# Reading an Acidic Docking Face: Mutations at a Carrier Protein Interface

One serine gives this site its identity: in acyl carrier proteins it holds the phosphopantetheine arm that carries the growing acyl chain. Here it sits at the start of a helix, among acidic side chains and a few greasy ones. The target is the acyl carrier protein from Enterococcaceae, and the binder is an 85-residue minibinder. Structures and outcomes alike are computed, so every binding effect described here still needs confirmation by experiment.

Target sequence: MTREEVLQKVAKIISNHFDIEADQVTDQLNIKDDLNADSISVMEFVLELEDEFGTEISDEDAEKIETVGAAVDYIVSNS

Starting design: MSRARFIEDMRELLERLAEFYEREGNEDGYEATLRLLEELENVPNSRRSKWIFMYRVYRAVYKSDDPELRQEVREELSEIWDEIQ

The serine is the target's S39. Around it lie acidic D38, E44, E50, D59 and E63, and hydrophobic I40, M43, V46, L47 and A62. The binder meets them with its helices 3 and 4. The starting design is the first running best, and each mutant is compared with the running best of the moment.

## R48A, W51V, R74V

Q: True or false: the R48A, W51V, R74V variant would outperform the running best in binding the target.

A: False; it is predicted to bind far worse, and the starting design stays. In helix 3, R48 pairs with the target's E63 and W51 covers M43, A62 and E63. In helix 4, R74 forms salt bridges with D38 and E44 and a hydrogen bond to S41. The mutant gets no reliable modelled pose. Two positive charges and a large aromatic probably matter here, but the trio cannot say which matters most.

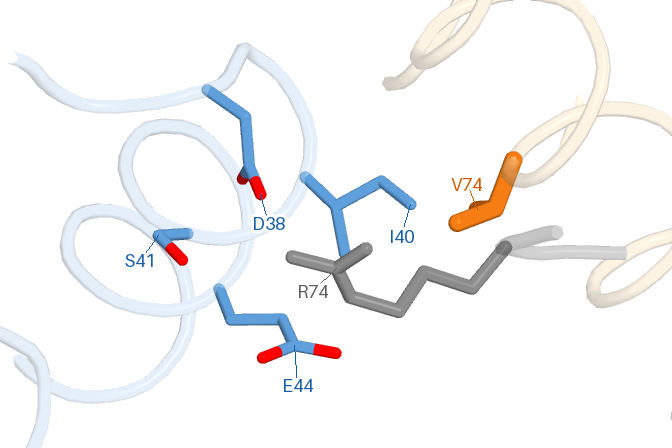
Close-up of R74V, with the old side chain in gray, the new one in orange and the target's D38, I40, S41 and E44 in blue. Only one of the repeated predictions is pictured each time, with dashes for its possible hydrogen bonds; some don't hold up in repeat predictions, and the text doesn't count them.

## R59S, R74Y, S78Y

Q: Is the R59S, R74Y, S78Y variant a weaker or stronger partner for the target?

A: Far weaker, by prediction, so nothing is carried forward. R59, in helix 3, packs against the target's L47 and pairs with E50; S59 is short and uncharged. Y74 also lacks the charge R74 offers D38 and E44. S78, in helix 4, only grazes I40 beforehand. The model cannot place this mutant with confidence, and the three mutations remain entangled.

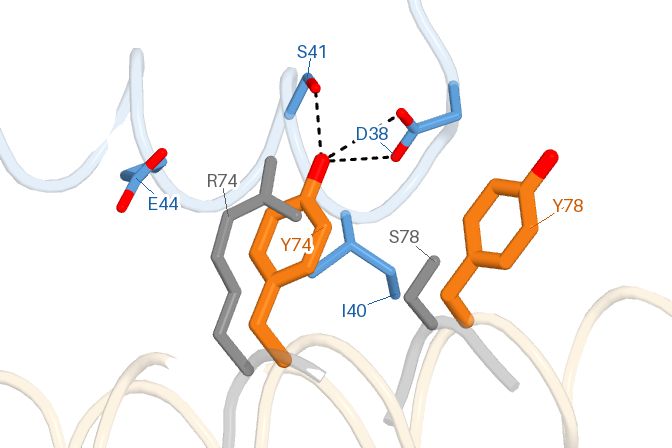
Close-up of R74Y and S78Y with the target's D38, I40, S41 and E44.

## R74Q

Q: What's the binding verdict on R74Q?

A: Unfavorable: much weaker predicted binding, and the running best is unchanged. This mutation stands alone, so the loss belongs to position 74. Glutamine is polar and fairly long, but it is neutral and cannot form the salt bridges R74 makes with the target's D38 and E44. The missing charge is the likely reason the modelled complex is no longer dependable.

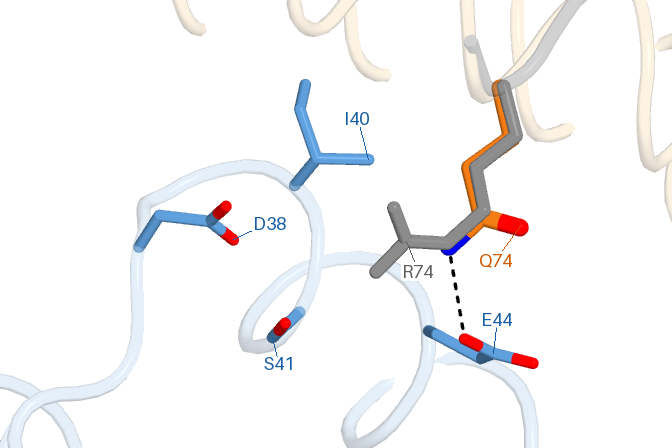
Close-up of R74Q with the target's D38, I40, S41 and E44.

## I52R

Q: True or false: the I52R variant would outperform the running best in binding the target.

A: True; the predicted gain is large, and I52R is carried forward. I52, in helix 3, rests against the target's D59 and E63, an acidic setting for a greasy side chain. R52 touches D59, E60 and E63 and forms a salt bridge with D59. Binder R56 gives up its own salt bridge with D59, yet the exchange appears worthwhile, probably because a positive charge suits this acidic cluster better than isoleucine does.

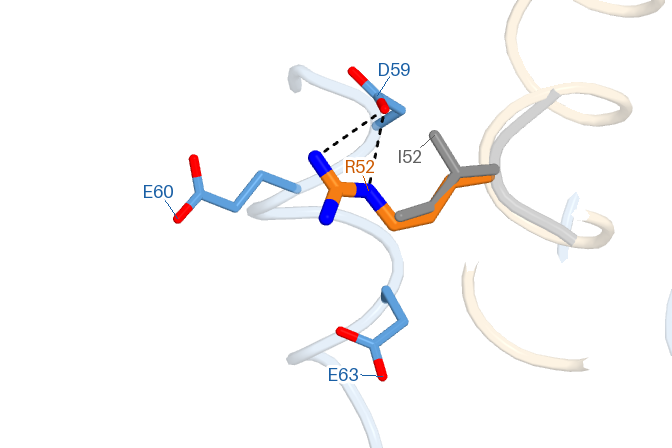
Close-up of I52R with the target's D59, E60 and E63.

## Y62W

Q: Is the Y62W variant a weaker or stronger partner for the target?

A: Stronger, it is predicted, and Y62W joins I52R in the running best. Y62, in helix 3, packs on the target's L47 alone. W62 spreads over E44, L47 and E48 and adds a hydrogen bond to D51. The larger aromatic surface, still able to hydrogen-bond, plausibly accounts for the gain.

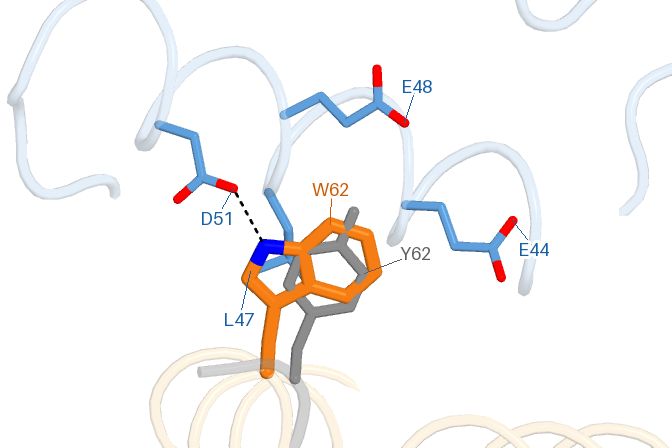
Close-up of Y62W with the target's E44, L47, E48 and D51.

## R52E

Q: What's the binding verdict on R52E?

A: Unfavorable: weaker predicted binding, so R52 stays. E52 still packs on the target's D59, E60 and E63, but the salt bridge with D59 is gone and its negative charge now lies close to D59 and E63. Repulsion between like charges is the likely cost. Contact alone does not make a good match.

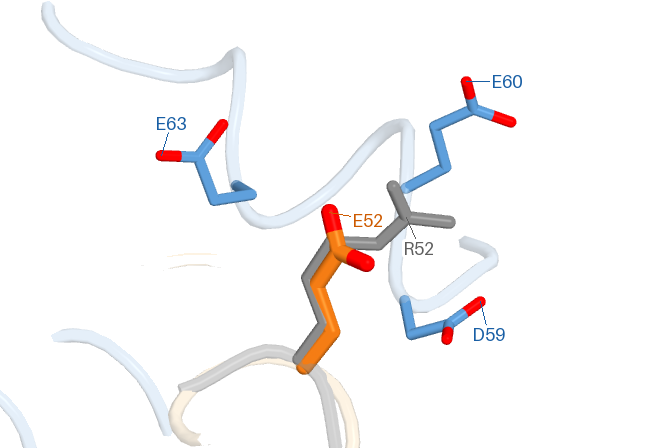
Close-up of R52E with the target's D59, E60 and E63.

## R59K

Q: True or false: the R59K variant would outperform the running best in binding the target.

A: False; the two are predicted to be about even, and R59 is kept. K59 still packs on the target's L47 and pairs with E50, while adding a salt bridge with E56 and a hydrogen bond to the backbone of I57. Against that, binder K63 loses its salt bridge with E50. Keeping the positive charge probably explains why so little changes.

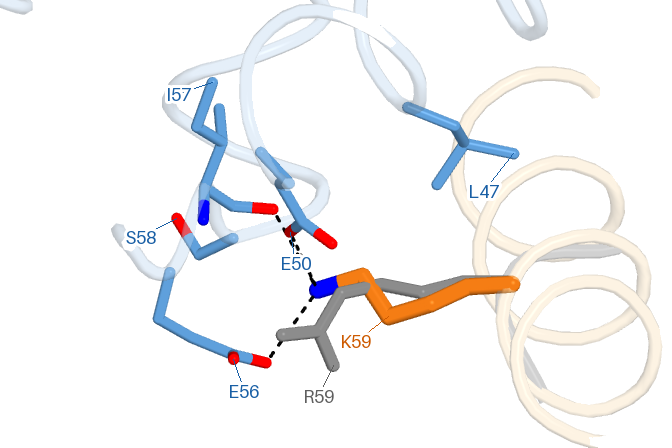
Close-up of R59K with the target's L47, E50, E56, I57 and S58.

## Y55W

Q: Is the Y55W variant a weaker or stronger partner for the target?

A: Weaker, the prediction says, and Y55 remains. In helix 3, Y55 lies over the target's M43, V46, L47, S58, D59 and A62, and hydrogen-bonds to the backbone of I57. W55 keeps most of that packing but loses S58 and the hydrogen bond. Bulk seems unable to replace tyrosine's hydroxyl here.

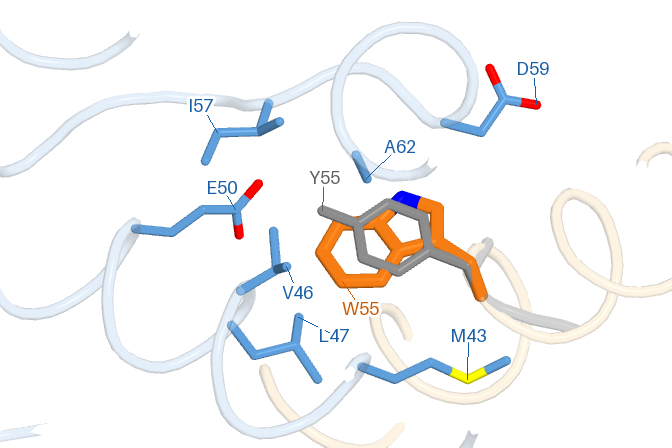
Close-up of Y55W with the target's M43, V46, L47, E50, I57, D59 and A62.

## R56G

Q: What's the binding verdict on R56G?

A: Unfavorable: weaker predicted binding, and the mutation is dropped. In the running best, R56 in helix 3 packs on the target's D59, without the salt bridge it made in the starting design. G56 has no side chain and makes no lasting contact. Losing a positive, D59-facing side chain is the probable cost; glycine may also loosen the helix.

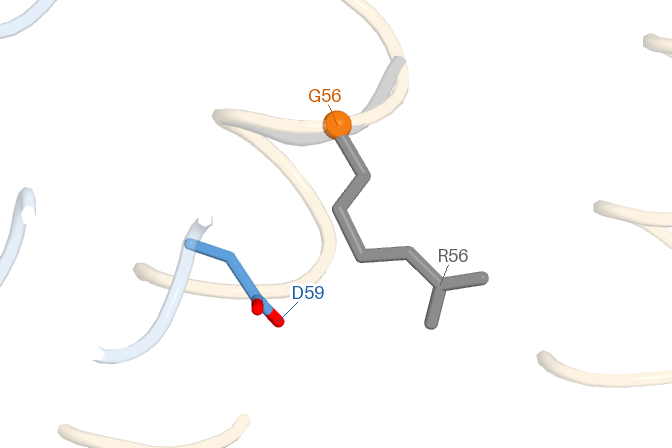
Close-up of R56G with the target's D59.

## Y58A

Q: True or false: the Y58A variant would outperform the running best in binding the target.

A: False; it is predicted to bind less well, and Y58 stays. From helix 3, Y58 packs on the target's I40, M43, E44 and L47 and hydrogen-bonds to E44. A58 leaves only faint contact with M43 and L47. The small side chain probably leaves hydrophobic surface uncovered, besides giving up the hydrogen bond.

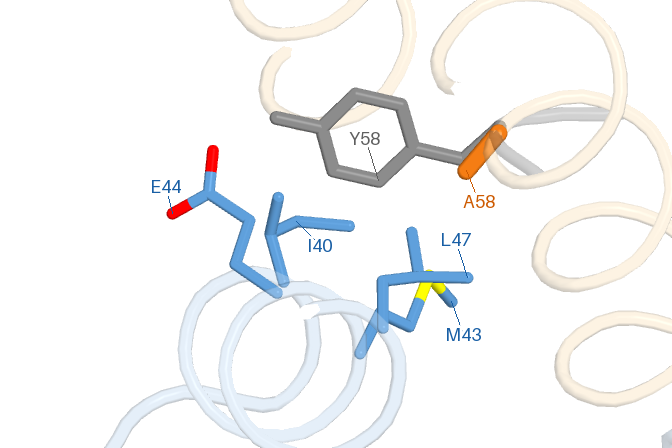
Close-up of Y58A with the target's I40, M43, E44 and L47.

## R52M, R56L, R74V

Q: Is the R52M, R56L, R74V variant a weaker or stronger partner for the target?

A: Much weaker, by prediction, so all three arginines stay. R52 and R56 face the target's D59, with R52 also reaching E60 and E63, while R74 serves D38 and E44. The mutant swaps three positive charges for greasy side chains, and its modelled pose is unreliable. Losing R74's charge is a likely contributor, given R74Q, but the shares of the other two stay unknown.

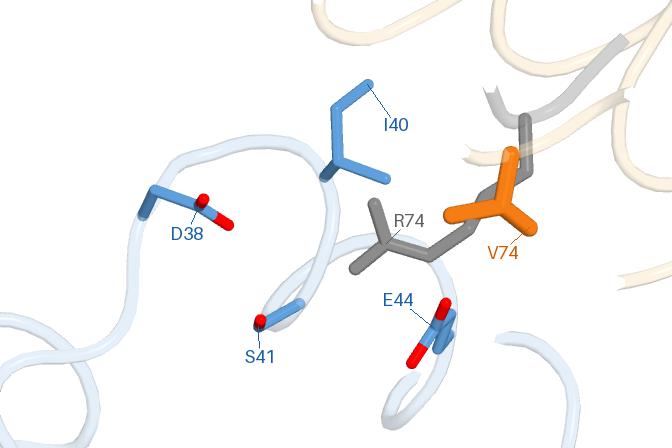
Close-up of R74V with the target's D38, I40, S41 and E44.

## Y55L, R59K, S78F

Q: What's the binding verdict on Y55L, R59K, S78F?

A: Unfavorable: far weaker predicted binding, with no change to the running best. R59K alone is about neutral, so suspicion shifts to the other two mutations or to the combination. L55 is greasy but lacks the hydroxyl and aromatic ring that Y55 brings to the target's I57 and its hydrophobic neighbors. F78 puts bulk where S78 barely meets I40. No trustworthy pose emerges to separate them.

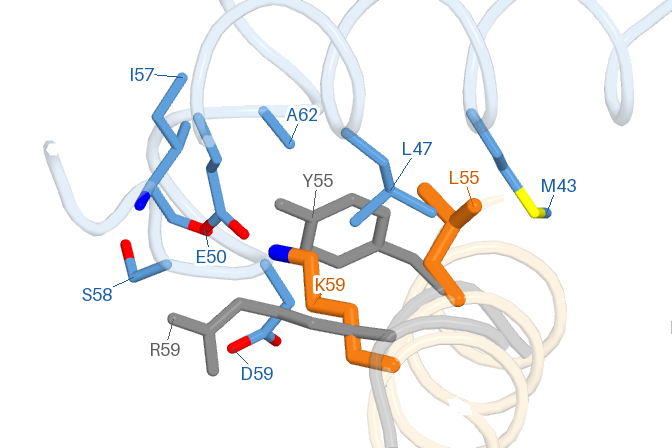
Close-up of Y55L and R59K, the variant laid onto the earlier design's pose, with the target's M43, L47, E50, I57, S58, D59 and A62.

## R56Y, Y58F, R74G

Q: True or false: the R56Y, Y58F, R74G variant would outperform the running best in binding the target.

A: False; it is predicted to do far worse, and none of the three is kept. G74 cannot pair with the target's D38 and E44, a plausible major cause since R74Q fails alone. F58 keeps the ring but not the hydroxyl that could bond to E44, and Y56 loses a positive charge near D59. Without a dependable pose, their individual effects stay hidden.

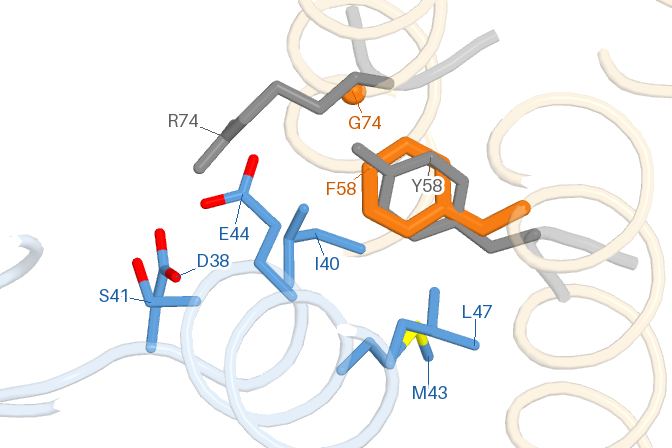
Close-up of Y58F and R74G with the target's D38, I40, S41, M43, E44 and L47.

## R59N

Q: Is the R59N variant a weaker or stronger partner for the target?

A: Far weaker, it is predicted, and R59 stays. R59 packs on the target's L47 and E50 and forms a salt bridge with E50. Asparagine is shorter and neutral, and the modelled complex loses its reliable pose. Since R59K holds even, positive charge on a long side chain is probably what this position needs.

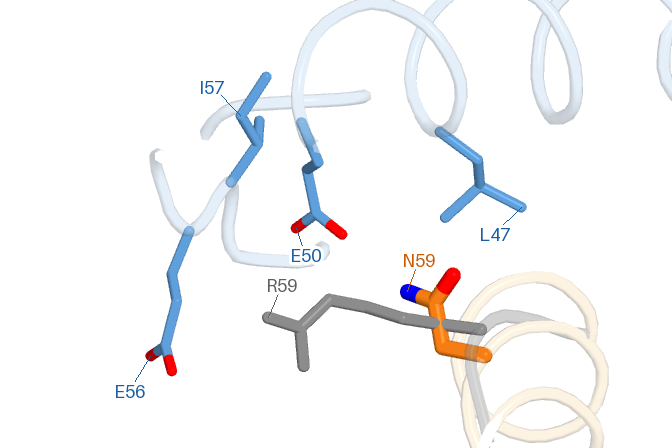
Close-up of R59N, the variant laid onto the earlier design's pose, with the target's L47, E50, E56 and I57.

## Y55D

Q: What's the binding verdict on Y55D?

A: Unfavorable: predicted binding drops sharply, and Y55 is retained. D55 would set a small, negative side chain among the target's M43, V46, L47 and A62, with acidic D59 nearby. That is a poor match in both polarity and charge, which likely explains why no convincing pose is found.

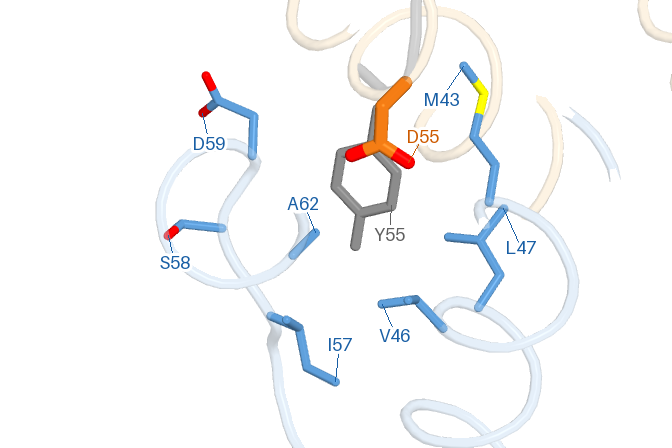
Close-up of Y55D, the variant laid onto the earlier design's pose, with the target's M43, V46, L47, I57, S58, D59 and A62.

## R48H

Q: True or false: the R48H variant would outperform the running best in binding the target.

A: False; the prediction is roughly a tie, so R48 stays. R48 packs on the target's E63 and forms a salt bridge with it. H48 still packs there and replaces the salt bridge with a hydrogen bond. A polar partner for E63 remains, which may be why the balance holds.

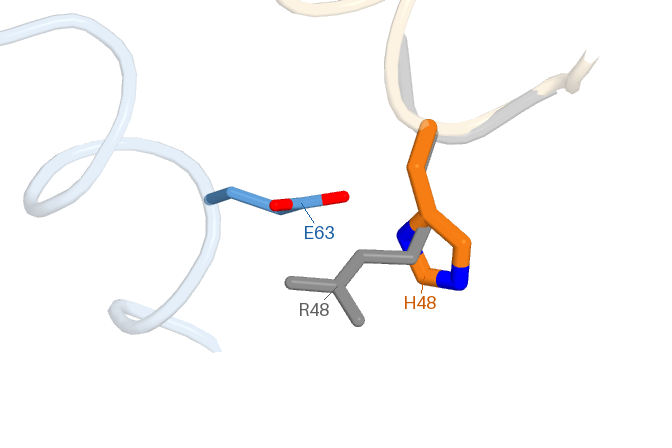
Close-up of R48H with the target's E63.

## R48K, A60V, W81M

Q: Is the R48K, A60V, W81M variant a weaker or stronger partner for the target?

A: Stronger, by prediction, and all three mutations are carried forward together. K48 keeps the packing and salt bridge with the target's E63. V60, in helix 3, touches nothing on the target, as A60 did. M81, in helix 4, still packs on S39 but loses W81's hydrogen bond. Elsewhere, Y55 gains a hydrogen bond to E50 and R59 one to the backbone of I57, while some packing on S58 and E50 disappears. These mixed changes do not clearly explain the gain or show which mutation provides it.

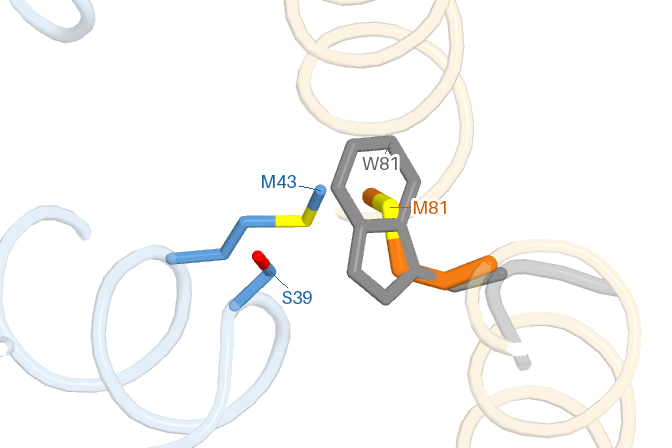
Close-up of W81M with the target's S39 and M43.

## R52L, W62F, R74M

Q: What's the binding verdict on R52L, W62F, R74M?

A: Unfavorable: far weaker predicted binding, and the running best stands. L52 and M74 remove positive charges that face the target's D59 and its D38 and E44. F62 keeps an aromatic ring but cannot make W62's hydrogen bond to D51. The pose is again undependable; the lost charge at 74 is a likely contributor, though the blame cannot be divided.

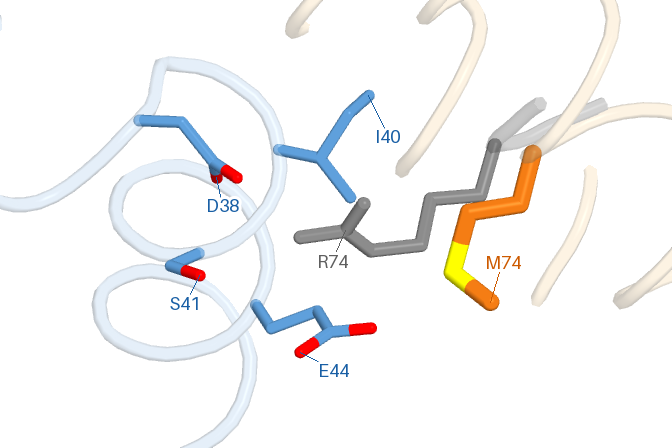
Close-up of R74M with the target's D38, I40, S41 and E44.

## The overall best

The overall best is the design carrying I52R, Y62W, R48K, A60V and W81M, predicted to bind far better than the starting design.

Final design: MSRARFIEDMRELLERLAEFYEREGNEDGYEATLRLLEELENVPNSRKSKWRFMYRVYRVVWKSDDPELRQEVREELSEIMDEIQ

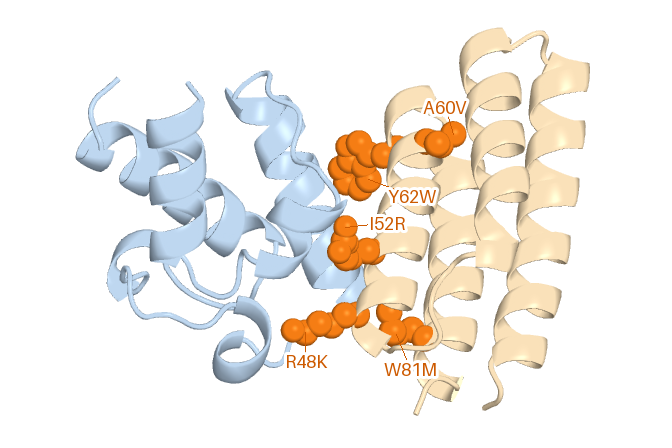
The whole final complex, with the target in pale blue, the binder in pale orange and the side chains that differ from the start as orange spheres.

## What this target wants from a binder

The predictions favor positive charge facing the target's acids. R74, opposite D38 and E44, is the clearest case: glutamine fails alone, and every other replacement sits in a failing combination. Position 59 accepts arginine or lysine near E50, but not asparagine. At 52, arginine beats both isoleucine and glutamate beside D59. R56 is better kept than cut to glycine. Position 48 is more forgiving: arginine and histidine come out even, and lysine appears in a favorable trio.

Between the charges, the predictions favor aromatics that can also hydrogen-bond. Y55 outdoes tryptophan and aspartate over M43, V46, L47 and A62; Y58 outdoes alanine beside I40 and L47; and W62 outdoes tyrosine near L47 and D51. W51 probably helps cover M43 and A62, but it is changed only within a failing trio. Near S39, methionine at 81 is acceptable in company, its own effect unknown.

What to avoid, then, is acidic side chains facing this acidic surface, neutral replacements at 74, and trimming the central aromatics. Bulk at 78 remains an open question, tried only alongside other mutations.